# Binder design review: alpha-1,3-mannosyl-glycoprotein 4-beta-N-acetylglucosaminyltransferase B-like

The target was alpha-1,3-mannosyl-glycoprotein 4-beta-N-acetylglucosaminyltransferase B-like, from Amniota.

Target sequence, possibly a single domain: MLHKPHVNPPAKVTTSLRIFQDYTLEKVYEGIDCFWAFSPVAGDYILFTFSQPLKAEGYLFRSGNMEHPGDKLYNTTVEVLPAVETELLKDAIGQGDKVNYQTTKDGYLKIGTFDNGIAEDIISPSVGKIQAIRLSIHSNSSVWALLSEIFIKTS

Starting minibinder: MKSIKERFVEKALEVLREKAPDVEIDEDAIKKLVEYEPSPDFLNYMYENEDYAIQIMIIKNDDGSKTAKVRLIKGFKSYDATLTEEDLQ

Here is the predicted structure of the unmutated complex.
């Protein structure tokens, strides 16, 4: 039996945010440094597209850090793209009270939101495998955006 | 007669020069700021070089007044200020 250190699953990262200098999403995803970008506007996003569909059990996204505690994500939803869209949506609706996720027009499930700079929750097993996680920003922000931690739990 | 947004930008640069004397802010920085207006309530003036970055956000509040959020970043260190219309007098 092997204990493996936690590593986020391989993903391509895409964002509409204007990245400040070299504080890229790859760095925070790998746990090397923070991600840091200029003030978001409504419609901005951060997208993690996984190399392979995967079963995610939960997530943690932390914005702000000790030096820039106010550079938080506000009015931002956590959304997932199911790999088997039609059957997962049927199962999510029909199987339990805790799995009434809203669906976006482009097929994402809204599974959480940032509160006080943090988005953290389990992901219902009824979601099945997912292809992507998206952070969707719904309003202009008067502060910059700094992500300090990304943790996607797959097992 | 200078507009309120020109007055905010000028005051913002003055405050940044005072707050960050260790940063060699370009003498002609005001001419280098790039305007970005994603909405009527949210006007940005932005500049970045190899050494530092400046963002001046002029926000229209619900009551119609304006607030400027001013930031200079050098490395990981930030110099911040908030200006109201009273600060322009």
């Amino acid at each position: 039996m092997l204990h493996k250190p936690h590593v986020n699953p391989p993903a391509k990262v895409t964002t509409s945010l204007r990245i400040f200098q070299d504080y890229t999403l790859e760095k925070v995803y790998e746990g090397i440094d923070c991600f840091w970008a200029f003030s978001p506007v409504a419609g901005d996003y951060i997208l993690f597209t996984f190399s392979q569909p995967l079963k995610a059990e939960g997530y943690l996204f932390r914005s702000g850090n000790m030096e820039h505690p106010g550079d938080k994500l506000y009015n931002t939803t956590v959304e997932v793209l199911p790999a088997v869209e039609t059957e997962l949506l049927k199962d999510a609706i029909g199987q339990g009270d805790k799995v009434n996720y809203q669906t976006t027009k482009d097929g994402y499930l809204k599974i959480g939101t940032f509160d006080n700079g943090i988005a953290e929750d389990i992901i219902s097993p009824s979601v099945g495998k997912i292809q992507a996680i998206r952070l969707s920003i719904h309003s202009n922000s008067s502060v910059w955006a700094l992500l300090s931690e990304i943790f996607i739990k797959t097992s | 007669m200078k507009s309120i947004k020109e007055r905010f930008v000028e005051k913002a640069l003055e405050v940044l020069r005072e707050k960050a004397p260790d940063v060699e802010i370009d003498e002609d920085a005001i001419k280098k700021l790039v305007e970005y207006e994603p909405s009527p309530d949210f006007l940005n003036y932005m500049y970045e070089n190899e050494d530092y970055a400046i963002q001046i956000m002029i926000i229209k509040n619900d009551d119609g007044s304006k607030t400027a959020k001013v930031r200079l970043i050098k490395g990981f260190k930030s110099y911040d200020a908030t200006l109201t219309e009273e600060d322009l007098q």

All structures and effects on binding described here were computed, not measured.

## Binder strand 4 and the loops

With I73K, the binder was predicted to bind the target less tightly. The isoleucine, on strand 4, had rested against target F20, W36 and W144, while the lysine variant could not be placed with confidence. These aromatic rings probably make a poor home for a charge.

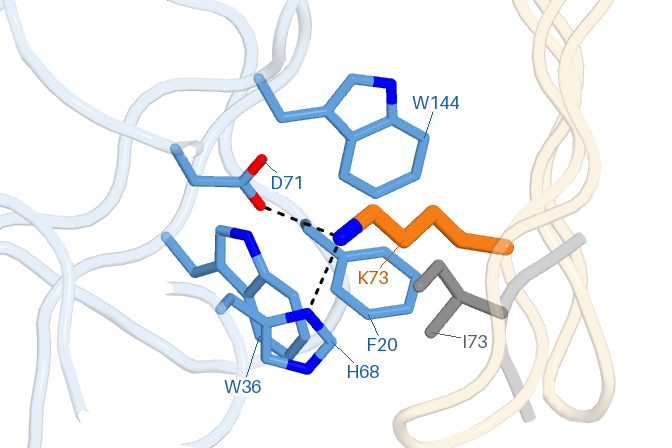
I73K beside target F20, W36 and W144, with the old side chain gray, the new one orange and target residues blue. Throughout, dashed lines are the polar contacts of just the one model drawn; only those that persist from model to model count as bonds in the text.

In this binder, F76D left predicted binding about the same, and the running best stood. The loop phenylalanine had touched target Y23, C34, W36, E67 and H68. Aspartate gave up that packing and sat near the like charge of E67, but kept a backbone hydrogen bond to H68. The ring was apparently dispensable.

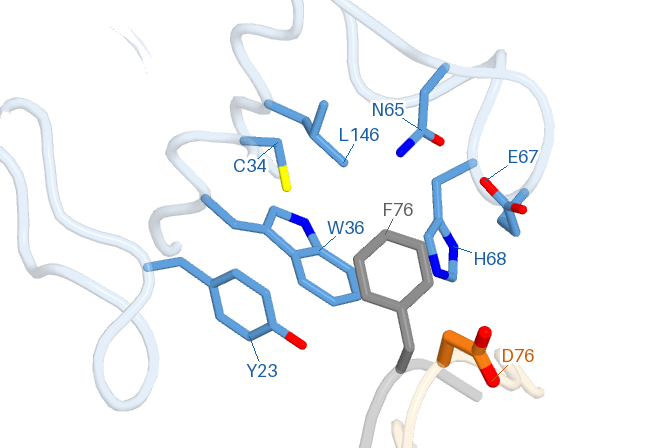
F76D with target Y23, C34, W36, E67 and H68.

With F76R in place, the binder was predicted to outbind the running best, and the change was kept. Arginine retained the backbone bond to target H68 and replaced most of the ring's packing with salt bridges to target D33 and E67. Pairing with these acids probably supplied what neither phenylalanine nor aspartate could.

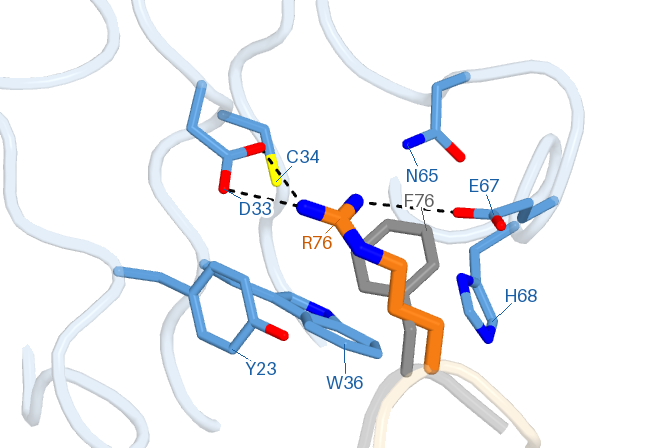
F76R with target D33, E67 and H68.

The P38M variant looked like a large step backward in predicted binding. The loop proline had leaned on target V41, and methionine yielded no reliable model of the complex. Proline restricts the backbone, so its value may have lain in shaping the loop.

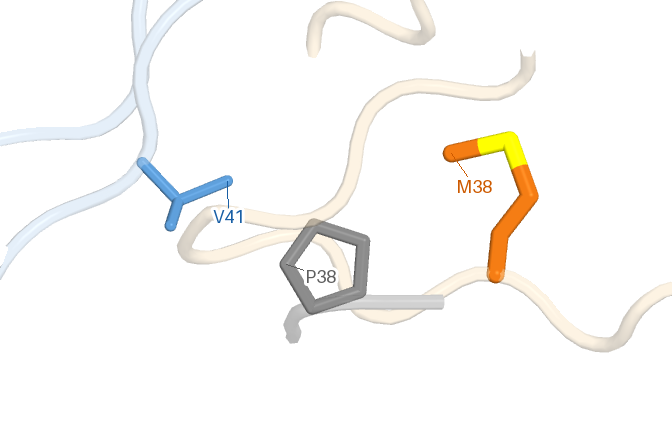
P38M, overlaid on the earlier design's pose, beside target V41.

With R76P, the binder was expected to bind far less tightly, and its position on the target became uncertain. Proline cannot form arginine's salt bridges to target D33 and E67, but the earlier phenylalanine and aspartate had lacked those too. More likely, its constrained backbone and missing amide hydrogen upset the loop and the bond to target H68 that the others shared.

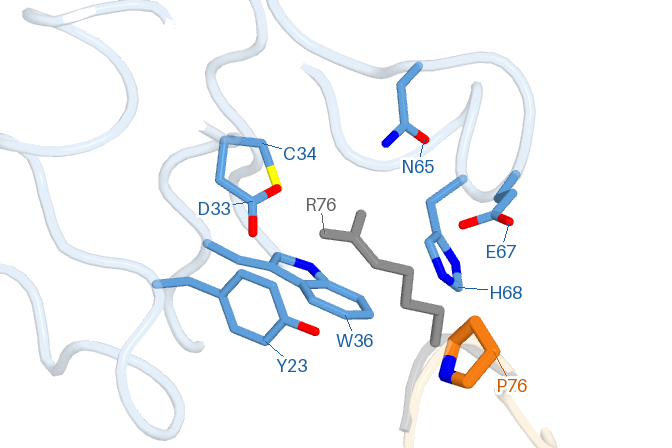
R76P with target D33, E67 and H68.

In this binder, I73W sharply reduced predicted binding. Isoleucine's packing against target F20, W36 and W144 gave way to a complex that could not be modelled reliably. Tryptophan is hydrophobic but much bulkier. Together with the lysine result, this suggested a site that needs a nonpolar side chain of modest size.

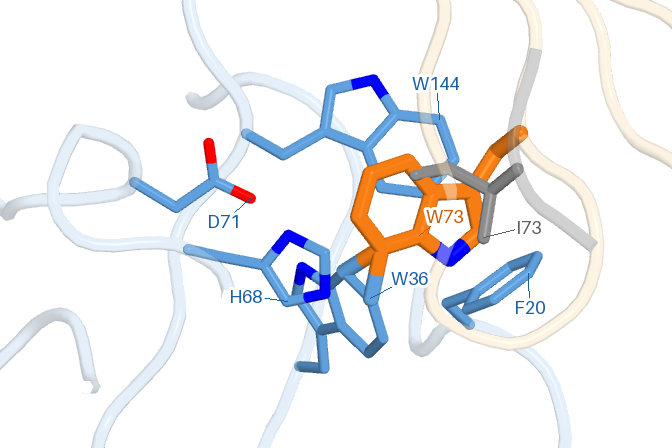
I73W among target F20, W36 and W144.

## Binder strands 2 and 3

With Q55E in place, the binder was predicted to outbind the running best by a wide margin, and the change was carried forward alongside F76R. The glutamine on strand 3 had touched and hydrogen-bonded to target W144. Glutamate kept that bond, formed a salt bridge with target R18, packed against target F38 and hydrogen-bonded to target S39, including its backbone. Binder P38 and M57 also gained contacts. Glutamate is nearly the same shape as glutamine, so the benefit probably came from placing a negative charge among hydrogen-bond donors.

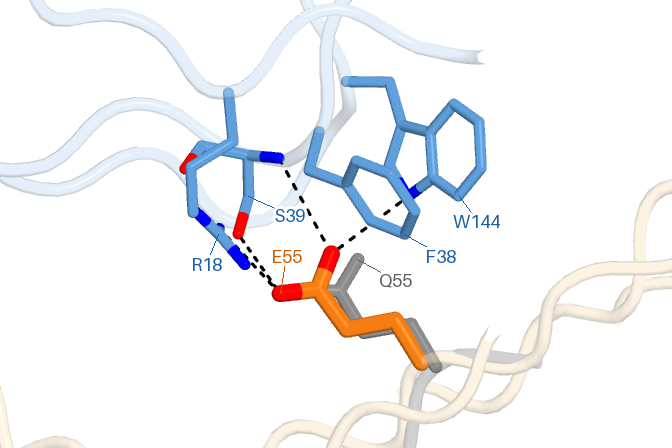
Q55E with target R18, F38, S39 and W144.

The F42Q variant looked like a setback in the prediction. On strand 2, phenylalanine had covered target N140 and S141. Glutamine hydrogen-bonded to N140 and still touched it, but lost S141. Even against these polar residues, a broad ring seemed to be worth more than an added hydrogen bond.

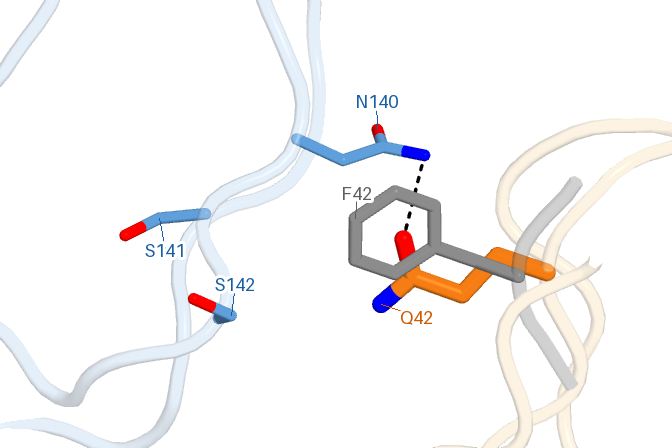
F42Q beside target N140, S141 and S142.

## Binder positions 71 and 75

With R71K, the binder was predicted to hold the target less tightly. Lysine on strand 4 reproduced arginine's salt bridge to target D71 and its packing on target W144, although binder M57 lost touch with target S39. Charge alone was apparently not enough. Arginine's flat guanidinium group may suit an acid beside an aromatic ring better than lysine's amine does.

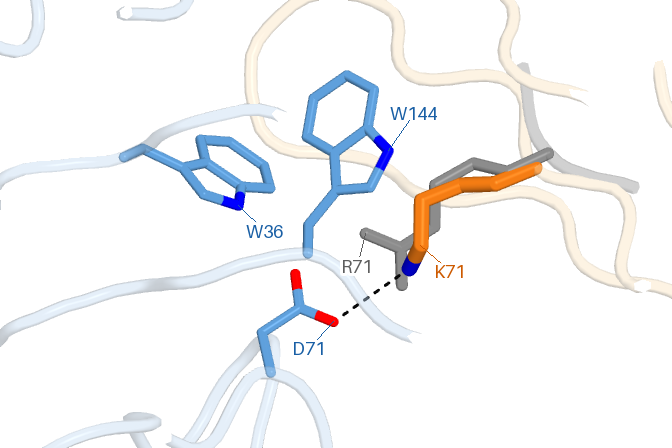
R71K with target W36, D71 and W144.

In this binder, G75A lowered predicted binding. Glycine and alanine at this loop position both only grazed target F20, Y23 and W36, so the contacts did not explain the loss. The loop may need a backbone conformation that glycine adopts most easily.

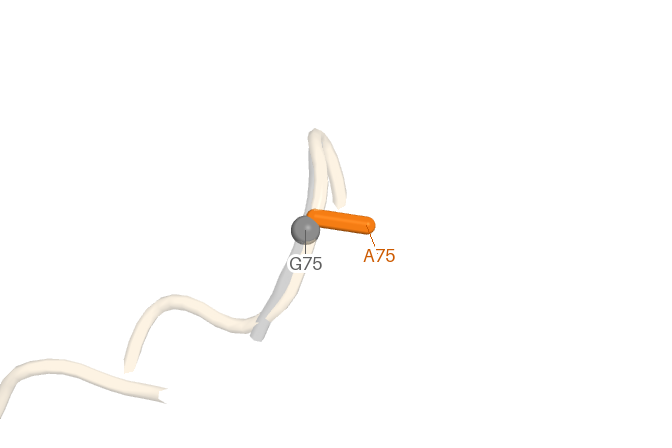
G75A, with no target residue near enough to be drawn.

With R71E in place, the binder was predicted to fall far short of the running best. Glutamate still touched target W144, but the salt bridge to target D71 became a close approach of like charges. Binder M57 again lost target S39. Repulsion plausibly made this costlier than the lysine change.

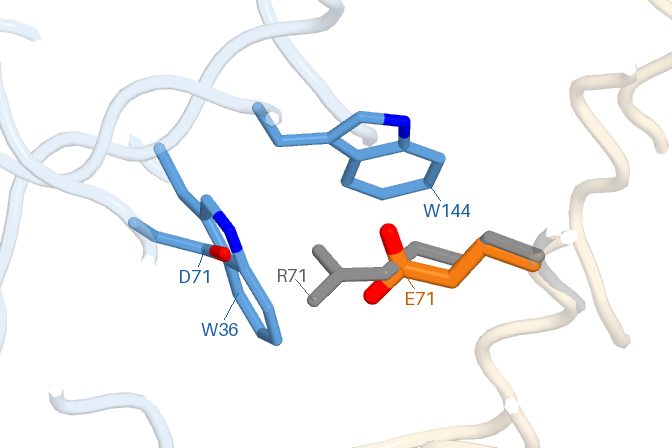
R71E with target W36, D71 and W144.

The G75F variant looked like a major step backward in modelled binding. Despite its size, phenylalanine brushed target F20, Y23 and W36 as lightly as glycine had. As with alanine, the cause may have been strain in the binder's loop, with no new packing to offset it.

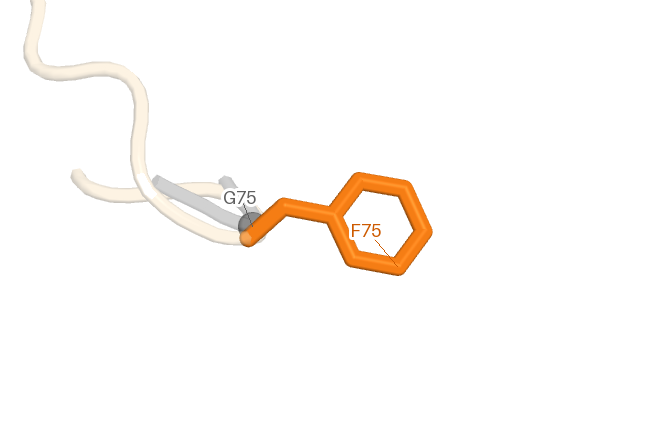
G75F, with no target residue within drawing range.

## Around target R18 and F38

With E55R, the binder was expected to bind much less tightly. Arginine lay against target F38 and W144 but lost the salt bridge to target R18 and the hydrogen bonds to target S39 and W144. Binder Y36, P38 and E48 lost contacts as well. The result supported the idea that this site prefers an acid to a neutral or positive side chain.

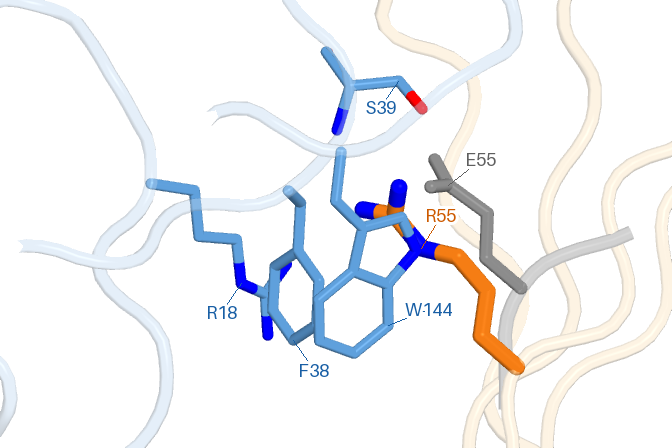
E55R with target R18, F38, S39 and W144.

In this binder, M46Y greatly boosted predicted binding and joined the running best. Methionine on strand 2 had touched target R18 and F38, whereas tyrosine packed only on F38. Binder E48 shifted from target F20 to Q21, gaining a hydrogen bond, and binder P38 lost contact with target V41 and N140. Ring-to-ring packing and the new bond may have helped, though the contacts did not fully explain so large a gain.

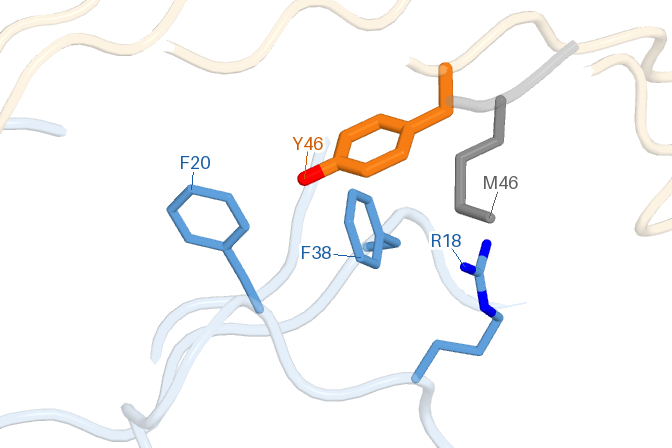
M46Y with target R18, F20 and F38.

## Around target D71

With R71T in place, the binder was predicted to badly underperform the running best, and no dependable placement emerged. Short, uncharged threonine presumably could not replace arginine's salt bridge to target D71 or its reach across target W144.

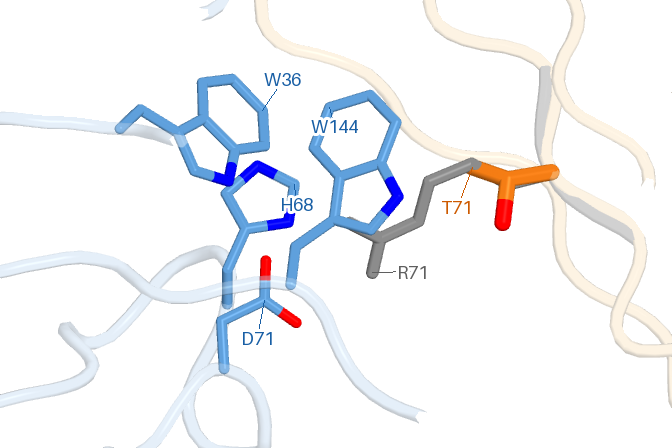
R71T, overlaid on the earlier design's pose, with target W36, D71 and W144.

## The interface as a whole

The best design carried M46Y/Q55E/F76R. It was predicted to bind far better than the start, with a confidently modelled interface.

Final sequence: MKSIKERFVEKALEVLREKAPDVEIDEDAIKKLVEYEPSPDFLNYYYENEDYAIEIMIIKNDDGSKTAKVRLIKGRKSYDATLTEEDLQ

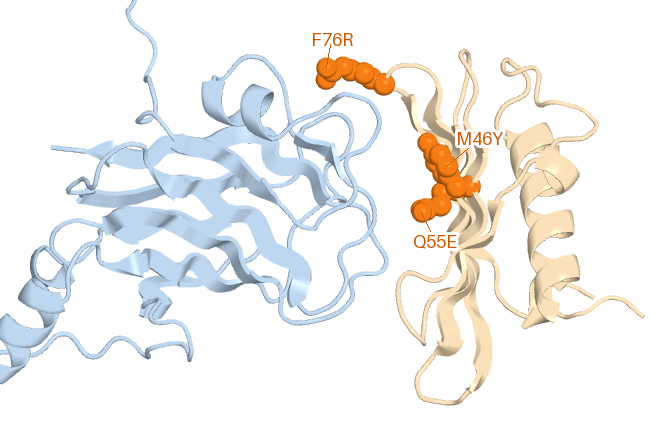
The final complex, with the target pale blue, the binder pale orange and side chains that differ from the start as orange spheres.

The predictions favored a nonpolar center, with binder I73 against target F20, W36 and W144, and aromatic rings at binder 42 and 46 against target N140/S141 and F38, respectively. Around these, they favored arginine at binder 71 for target D71, arginine at 76 for target D33 and E67, and glutamate at 55. In the final model that glutamate touched target F38 and hydrogen-bonded to target W144 without its earlier salt bridge to R18, so its value may not rest on that pairing.

The predictions also favored keeping binder P38, G75 and the backbone bond from position 76 to target H68. They argued against charge or extra bulk at binder 73, glutamine at 42, proline at 76, reversed charges at 55 or 71, and even the conservative swap to lysine at 71.